# Substitutions in a minibinder against an RNA ligase domain

The target is an RNA ligase domain-containing protein from Alphaproteobacteria.

Target sequence: MKKYGRTFHLPMSPGATSDDKIMSSLDGLKVDDLVVTEKMDGENTTIHANGSHARSPDSRHHPSRDWLKAFAATISPQLLDDERIVGENLYARHSVAYEALPSYFLGFSLIIADEVQAWDQTLLRFAELGIKPVPTLYRGPFRNDLFEELARSLDFSCQEGFVVRISGAFPESDMPTRIGKYVREGHVQSKRHWMKSELVPNGLDRN

Starting minibinder: MIELMERMSALARRLLAELRANPDKEQRRELGQQIYQARLKLRRLLKEHPELSEDEAYQRVQAELAEAAKRFLEIEQQQ

In silico complex, binder last:
């Protein structure tokens, strides 16, 4: 079982700690078609043909994962053997509280074998599987001040940050140059182990 | 290869036509799956035959499937 790699911080991301990886340059993101999505504050989760797991493939049982396991059971039979769907399990409240989520699972990547799929192909697969994607914040060309402008547009009292990737497909090994994250200052997940705290579910948008 | 591209083009046009015919939820799901599988097949062909990136028939099929995918996503967003 292949472990989903860590996304590197953008150079200007204030939330990086000494253990985090930082992109050495923005050159791999200087393209005509970038995708910027909201970085959700939850648990990184992979769904594949034989089940699901948190970031670690041997993740233990926890009540915060029960909804996700039931959801994944409806998805996994439809997946190809070499497909991995990566997203955020948002059932448990971490640092950011969500009041009206479209789902407790929001997808942000489709990987086939060793290749991260193009964003449009990812959205197609998500839509026909019934997976809601993370919100899109920007789609268009790279600009020198883009990320600082995006950071100013977010409300960090209720938003964790954003993720930037190229819209095209790229080898998973190219993640250090083709995808990066911006995380708010003072991200507290490392100070408090959410699994030991009282489980408080986030809110769903119900009609 | 020409015959395959012609068949895939016909498939893409059929999928788009069926999307335009106001399909119900189950029909849309099945159409979306077919569009996805067709695009996956096309990408696998490109990996096996890189010269197809400049082949006009291949480019046409790619564009037709992209249009079908776009239409499917538009319908699903209105859901």
């Amino acid at each position: 079982m292949k472990k989903y790699g860590r996304t590197f911080h953008l150079p200007m991301s204030p939330g990086a700690t000494s253990d985090d990886k930082i992109m050495s340059s923005l050159d791999g993101l200087k393209v005509d078609d970038l995708v910027v999505t909201e970085k959700m504050d939850g648990e990184n989760t992979t769904i594949h043909a034989n089940g699901s797991h948190a970031r670690s493939p041997d993740s233990r049982h926890h009540p915060s994962r029960d909804w996700l396991k039931a959801f994944a059971a409806t998805i996994s039979p439809q997946l190809l053997d070499d497909e991995r769907i990566v997203g955020e399990n948002l059932y448990a409240r971490h640092s950011v509280a969500y009041e009206a989520l479209p789902s407790y699972f929001l997808g942000f990547s489709l990987i086939i074998a060793d290749e991260v799929q193009a964003w449009d192909q990812t959205l197609l697969r998500f839509a026909e599987l019934g997976i809601k994607p993370v919100p899109t914040l920007y789609r268009g060309p790279f600009r020198n001040d883009l990320f600082e402008e995006l950071a100013r547009s977010l409300d960090f009292s209720c938003q964790e940050g954003f993720v930037v990737r190229i819209s095209g497909a790229f080898p998973e090994s190219d993640m250090p140059t083709r995808i990066g994250k911006y995380v708010r200052e003072g991200h507290v997940q490392s100070k408090r182990h959410w699994m030991k705290s009282e489980l408080v579910p986030n809110g769903l948008d119900r009609n | 290869m020409i015959e395959l591209m012609e068949r895939m083009s016909a498939l893409a046009r059929r999928l788009l036509a069926e999307l335009r015919a106001n399909p119900d939820k189950e029909q849309r799901r099945e159409l979306g799956q077919q569009i996805y599988q067709a695009r996956l097949k096309l990408r696998r062909l490109l990996k096996e035959h890189p010269e197809l990136s400049e082949d006009e028939a291949y480019q046409r099929v790619q564009a037709e499937l992209a249009e079908a995918a776009k239409r499917f996503l538009e319908i699903e967003q209105q859901q």

All structures and binding changes described here were predicted by computation, and none was checked by experiment.

## Where binder helices 2 and 4 meet the target

The first trial combined R39→H and F72→Y. In the starting binder, R39 rested against the target's Q121, and F72 against its L124, A127 and E128. The variant was predicted to lose affinity. H39 kept Q121 and hydrogen-bonded to target Q117, while the binder's Q33 gained a backbone hydrogen bond with target E128. However, Y72 left E128, and the binder's R29 and Y36 let go of target Q78 and Q121, respectively. These losses may have outweighed the gains, and the starting binder remained the working design.

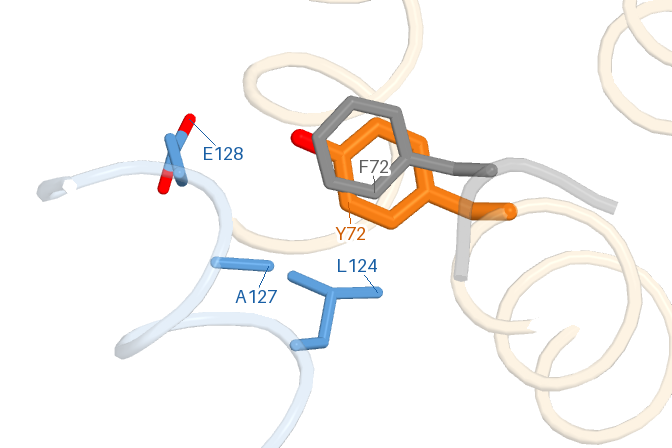
F72→Y beside target L124, A127 and E128, with the old side chain gray, the new one orange and target residues blue. Dashes in these pictures mark polar contacts in a single prediction; some don't hold up in repeat predictions, and the text doesn't count them.

Trial 2 paired L40→A with R43→K. L40 grazed the target's L80, I112 and Q121, and R43 formed a salt bridge with its E115. In the modelled complex, this was a strongly affinity-reducing change. No reliable binding geometry emerged. Lysine keeps the charge but has less reach than arginine, and alanine removes most of a hydrophobic side chain, so either could have been responsible.

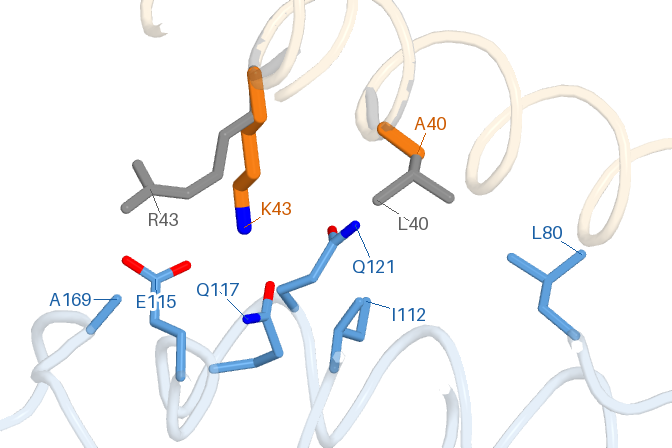
L40→A and R43→K overlaid on the earlier pose, near target L80, I112, E115 and Q121.

Trial 3 made R29→L and Y36→Q. R29 hydrogen-bonded to target Q78. Y36 hydrogen-bonded to target E83 and nestled among L110, Q121, L124 and R125. The model suggested that the pair severely hindered recognition. The variant could not be placed with confidence, perhaps because leucine offers no side-chain hydrogen bond and glutamine lacks the ring's broad packing surface.

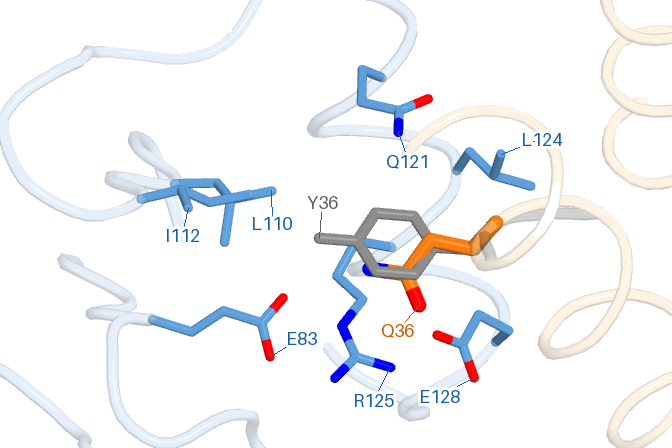
Y36→Q overlaid on the earlier pose, among target E83, L110, Q121, L124 and R125.

## Polar residues on helix 4

Trial 4 tested E76→Q, at a position with no lasting target contact. The substitution was expected to leave the binder holding on far less tightly. Q76 brushed target A127, and the binder's R29 lost its hydrogen bond to target Q78. Since the two side chains are similar in shape, the missing negative charge may have mattered indirectly.

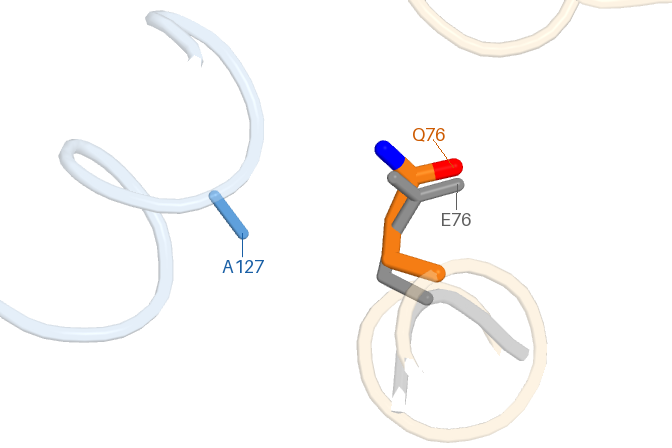
E76→Q beside target A127.

Trial 5 introduced Q62→K, also at a residue without a consistent partner on the target. Applied to the working design, it strongly disfavored predicted binding. No dependable pose was found, and the contacts did not explain why.

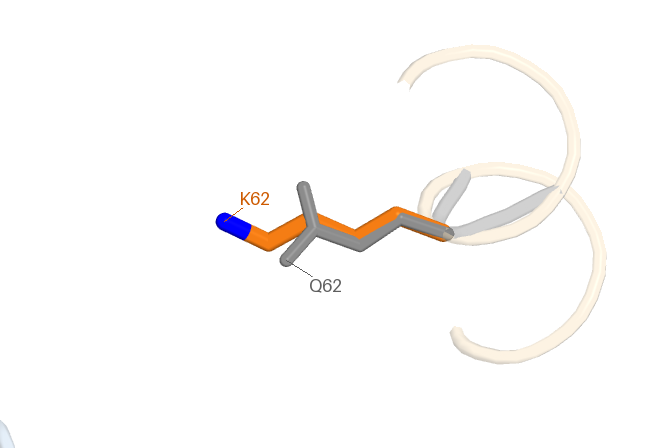
Q62→K overlaid on the earlier pose, with no target residue close enough to draw.

## The middle of helix 2

Trial 6 combined Y36→G and R43→I, replacing the tyrosine bonded to target E83 and the arginine paired with target E115. The variant was predicted to lose much of its affinity. It had no convincing pose. Glycine removes the whole side chain and tends to weaken helices, while isoleucine cannot form a salt bridge, so both substitutions plausibly contributed.

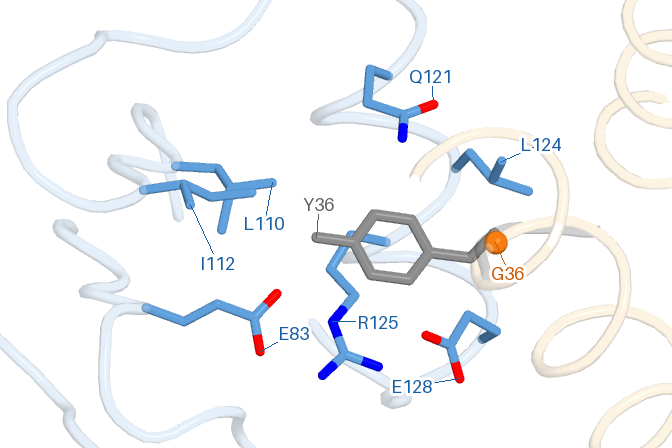
Y36→G overlaid on the earlier pose, facing target E83, L110, Q121, L124 and R125.

Trial 7 made Y36→F alone, keeping the ring that lay against target L110 and L124 but removing the hydroxyl that reached E83. For the computed complex, this change sharply reduced affinity. The binder's placement became uncertain. Because only the hydroxyl differed, its hydrogen bond to E83 was probably important: a partly enclosed carboxylate is costly to leave without a partner.

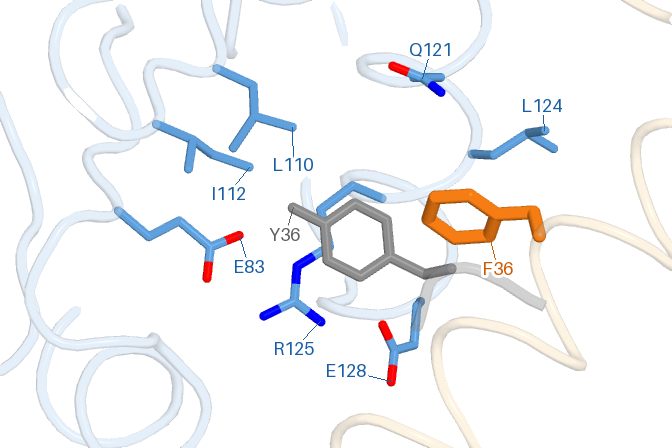
Y36→F among target E83, L110, Q121, L124 and R125.

Trial 8 tested Q37→R, at a neighboring position that made no regular contact with the target. The model suggested that it enhanced recognition, and the variant became the working design. R37 only skimmed target L80, too little to explain the gain. Its positive charge may have suited a target surface bearing E83, E115 and E128, although it formed no salt bridge.

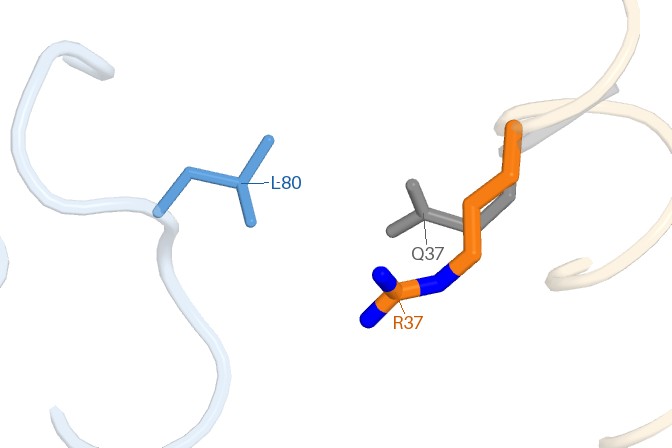
Q37→R beside target L80.

## Around the target's I112, A127 and E128

Trial 9 brought E76→Q into the design carrying R37, where E76 lightly touched target A127. The binder was expected to bind less tightly. Q76 made the same light contact, so the contacts gave no reason for the loss. The penalty was smaller than in trial 4, but the direction again favored glutamate.

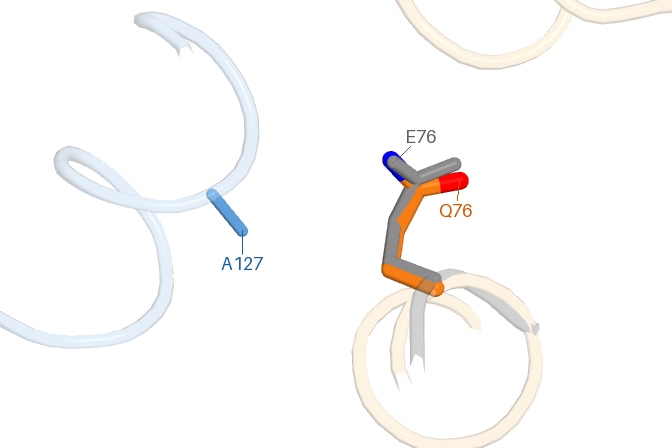
E76→Q next to target A127.

Trial 10 made L40→V. In the working design, L40 sat against target I112. The substitution was computed to disfavor binding heavily. No trustworthy pose remained. Valine is shorter than leucine and less suited to a helix. The result was consistent with the alanine in trial 2, suggesting that this position needed leucine's length to reach I112.

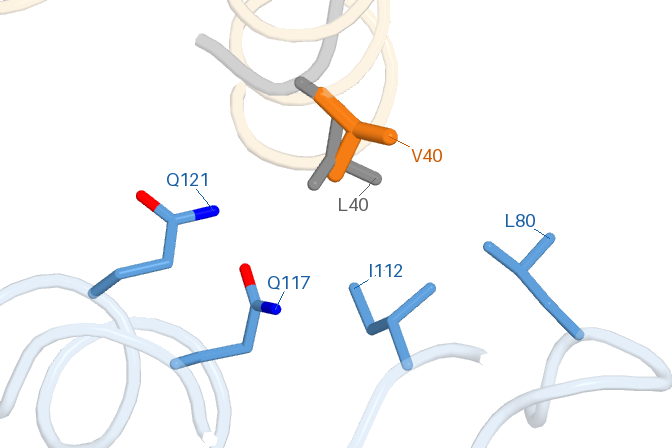
L40→V near target L80, I112, Q117 and Q121.

Trial 11 tested R29→H. By this point, R29 made only a glancing contact with target E128. The variant was predicted to suffer a large loss of affinity. The model could not settle on a pose. Histidine is shorter and mostly uncharged, so arginine's reach or charge may have contributed more than its faint contact implied.

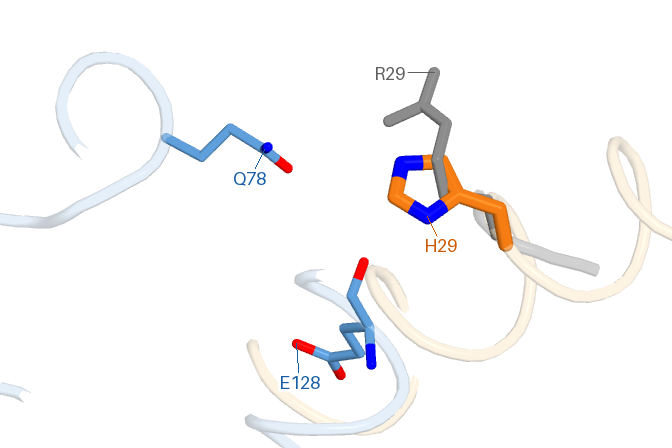
R29→H near target Q78 and E128.

Trial 12 combined Q27→E and Q33→K. Q27 had no persistent target contact, while Q33 leaned on target E128. In the modelled complex, the pair was affinity-enhancing, and it joined R37 in the working design.

E27 still had no steady partner on the target. K33 kept the packing against E128 and added a salt bridge to it, along with a hydrogen bond to target Q78, despite lying near the target's positively charged R125. The binder's R29 now lay against E128 and hydrogen-bonded to the backbone of target A127, and its E76 settled against A127. Lysine's long, charged side chain offered a plausible explanation, but neither substitution was tried alone, so the credit belonged to the pair.

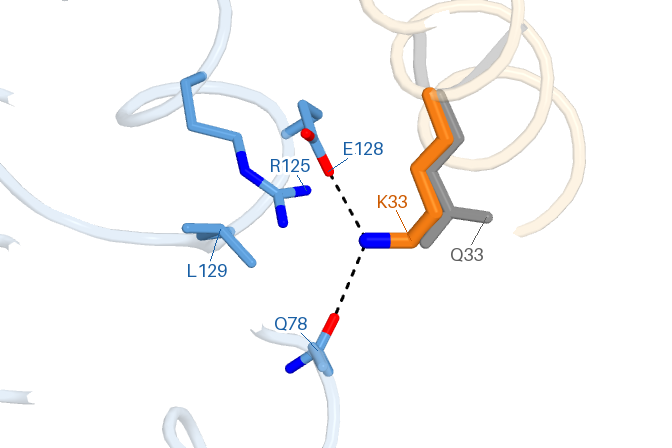
Q33→K among target Q78, R125, E128 and L129.

## Behind and beside the contact surface

Trial 13 made L11→A in helix 1 and R28→A in helix 2. Neither original residue consistently touched the target. The model suggested that the pair greatly hindered recognition. No reliable pose was obtained, and target contacts offered no explanation. One possibility was that trimming these side chains loosened the binder's own fold.

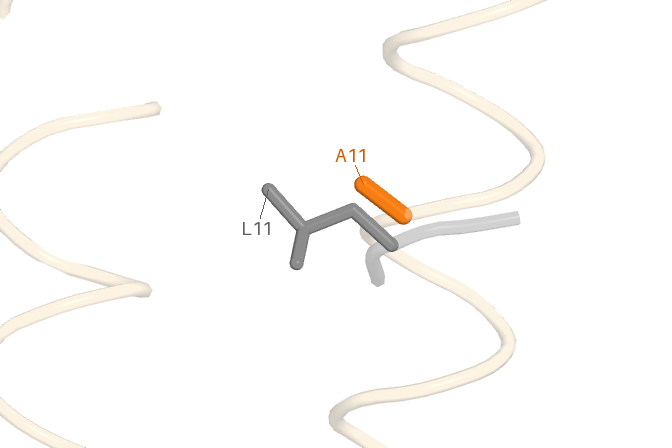
L11→A, with no target residue close enough to draw.

Trial 14 tested R71→I, at a helix 4 position with no stable target contact. The binder was expected to bind about as tightly as before, and the working design kept R71. I71 likewise found no partner. The salt bridge between binder K33 and target E128 disappeared, hinting that this bridge alone did not account for the gain in trial 12.

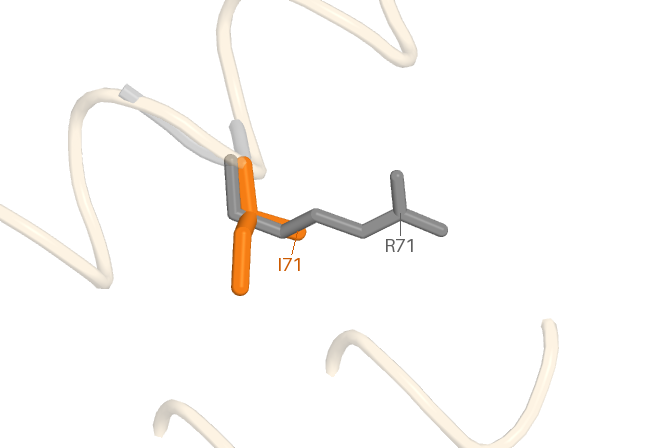
R71→I, with no target residue within drawing range.

Trial 15 paired E67→A with E76→Q. E67 had no regular target contact, and E76 rested on target A127. Applied to the working design, the pair strongly disfavored predicted binding. A67 gained no contact, while Q76 hydrogen-bonded to the backbone of target E128. Meanwhile, binder R29 lost its hold on target A127 and E128, and binder K33 lost its bond to target Q78. As in trial 4, glutamate may have helped position R29, though that would not explain trial 9, and E67→A could also have contributed.

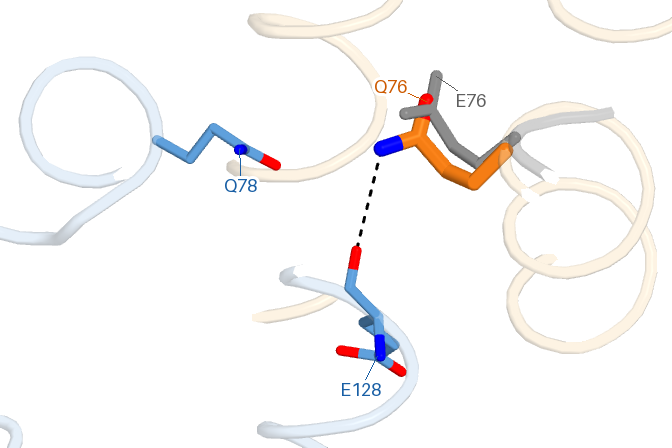
E76→Q near target Q78 and E128, with the previous binder overlaid on the new pose.

## Along the binding face of helix 2

Trial 16 made R29→F and K47→Q. R29 bonded to the backbone of target A127 and lay against E128, while K47 formed a salt bridge with target E115. The variant was predicted to lose a great deal of affinity. Its position on the target was unresolved. Each substitution removed a positive charge near a target glutamate, and either could have caused the loss.

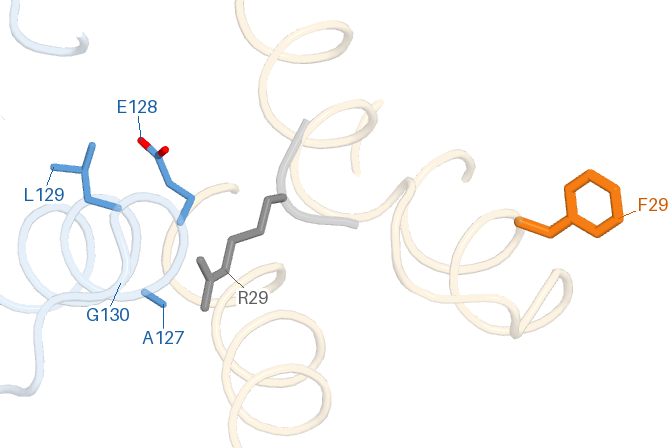
R29→F overlaid on the earlier pose, near target A127, E128, L129 and G130.

Trial 17 combined R29→N and Y36→T, replacing the residues hydrogen-bonded to the target's A127 backbone and E83, respectively. For the computed complex, the change was strongly affinity-reducing. No credible pose emerged. Both replacements can form hydrogen bonds, but they were probably too short to reach the same partners.

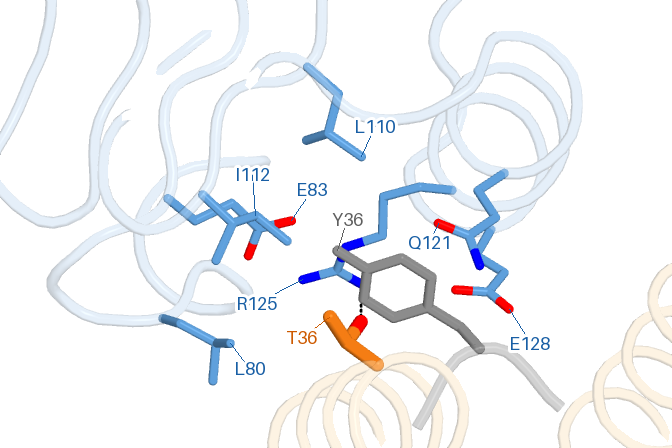
Y36→T among target L80, E83, L110, Q121 and R125.

Trial 18 made Y36→M and F72→K. Both original rings contacted target L124, with Y36 also bonded to E83 and F72 also touching A127 and E128. The model suggested that the pair badly impaired recognition. The binder could not be positioned reliably. Methionine cannot replace the hydroxyl's bond, and lysine would bring a charge to a largely nonpolar patch, though their effects were not separated.

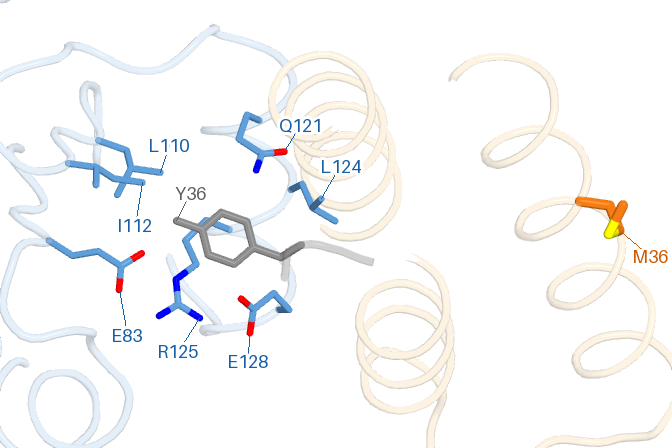
Y36→M overlaid on the earlier pose, among target E83, L110, Q121, L124 and R125.

## What this target wants from a binder

The best design came from trial 12 and carried Q27→E, Q33→K and Q37→R. It had a confidently modelled interface and was predicted to bind far better than the starting binder.

Final minibinder: MIELMERMSALARRLLAELRANPDKEERRELGKQIYRARLKLRRLLKEHPELSEDEAYQRVQAELAEAAKRFLEIEQQQ

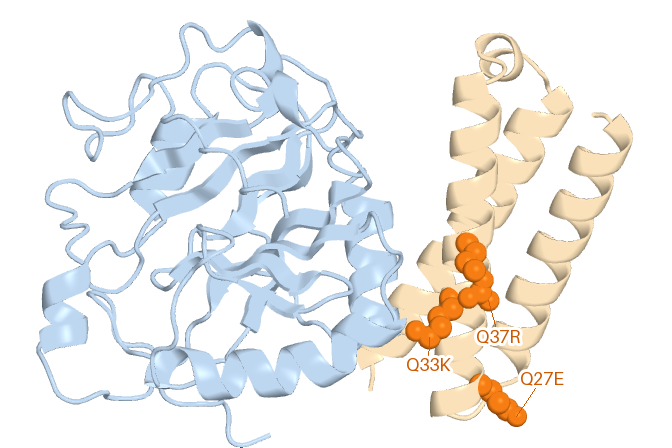
The whole final complex, with the target pale blue, the binder pale orange and side chains that differ from the start as orange spheres.

The predictions favored a binder centered on Y36, with its ring against the target's L110, Q121, L124 and R125 and its hydroxyl bonded to E83. Nonpolar binder residues completed the packing: L40 on target I112, A69 and F72 on target L124, and L73 on target L123. Of these, only L40 was tested alone.

Long, positive side chains were favored along helix 2. The binder's R29 and K33 met the target around Q78, A127 and E128, while its R43 and K47 paired with target E115, though those two were changed only alongside other residues. R37 helped with little direct contact, K33 helped in combination with E27, and position 76 consistently fared better as glutamate than as glutamine.

The predictions argued against removing the Y36 hydroxyl, shortening L40, replacing R29 or neutralizing E76. They also discouraged adding positive charge indiscriminately or assuming that residues without target contacts are free to change, as Q62→K and the L11→A and R28→A pair illustrated.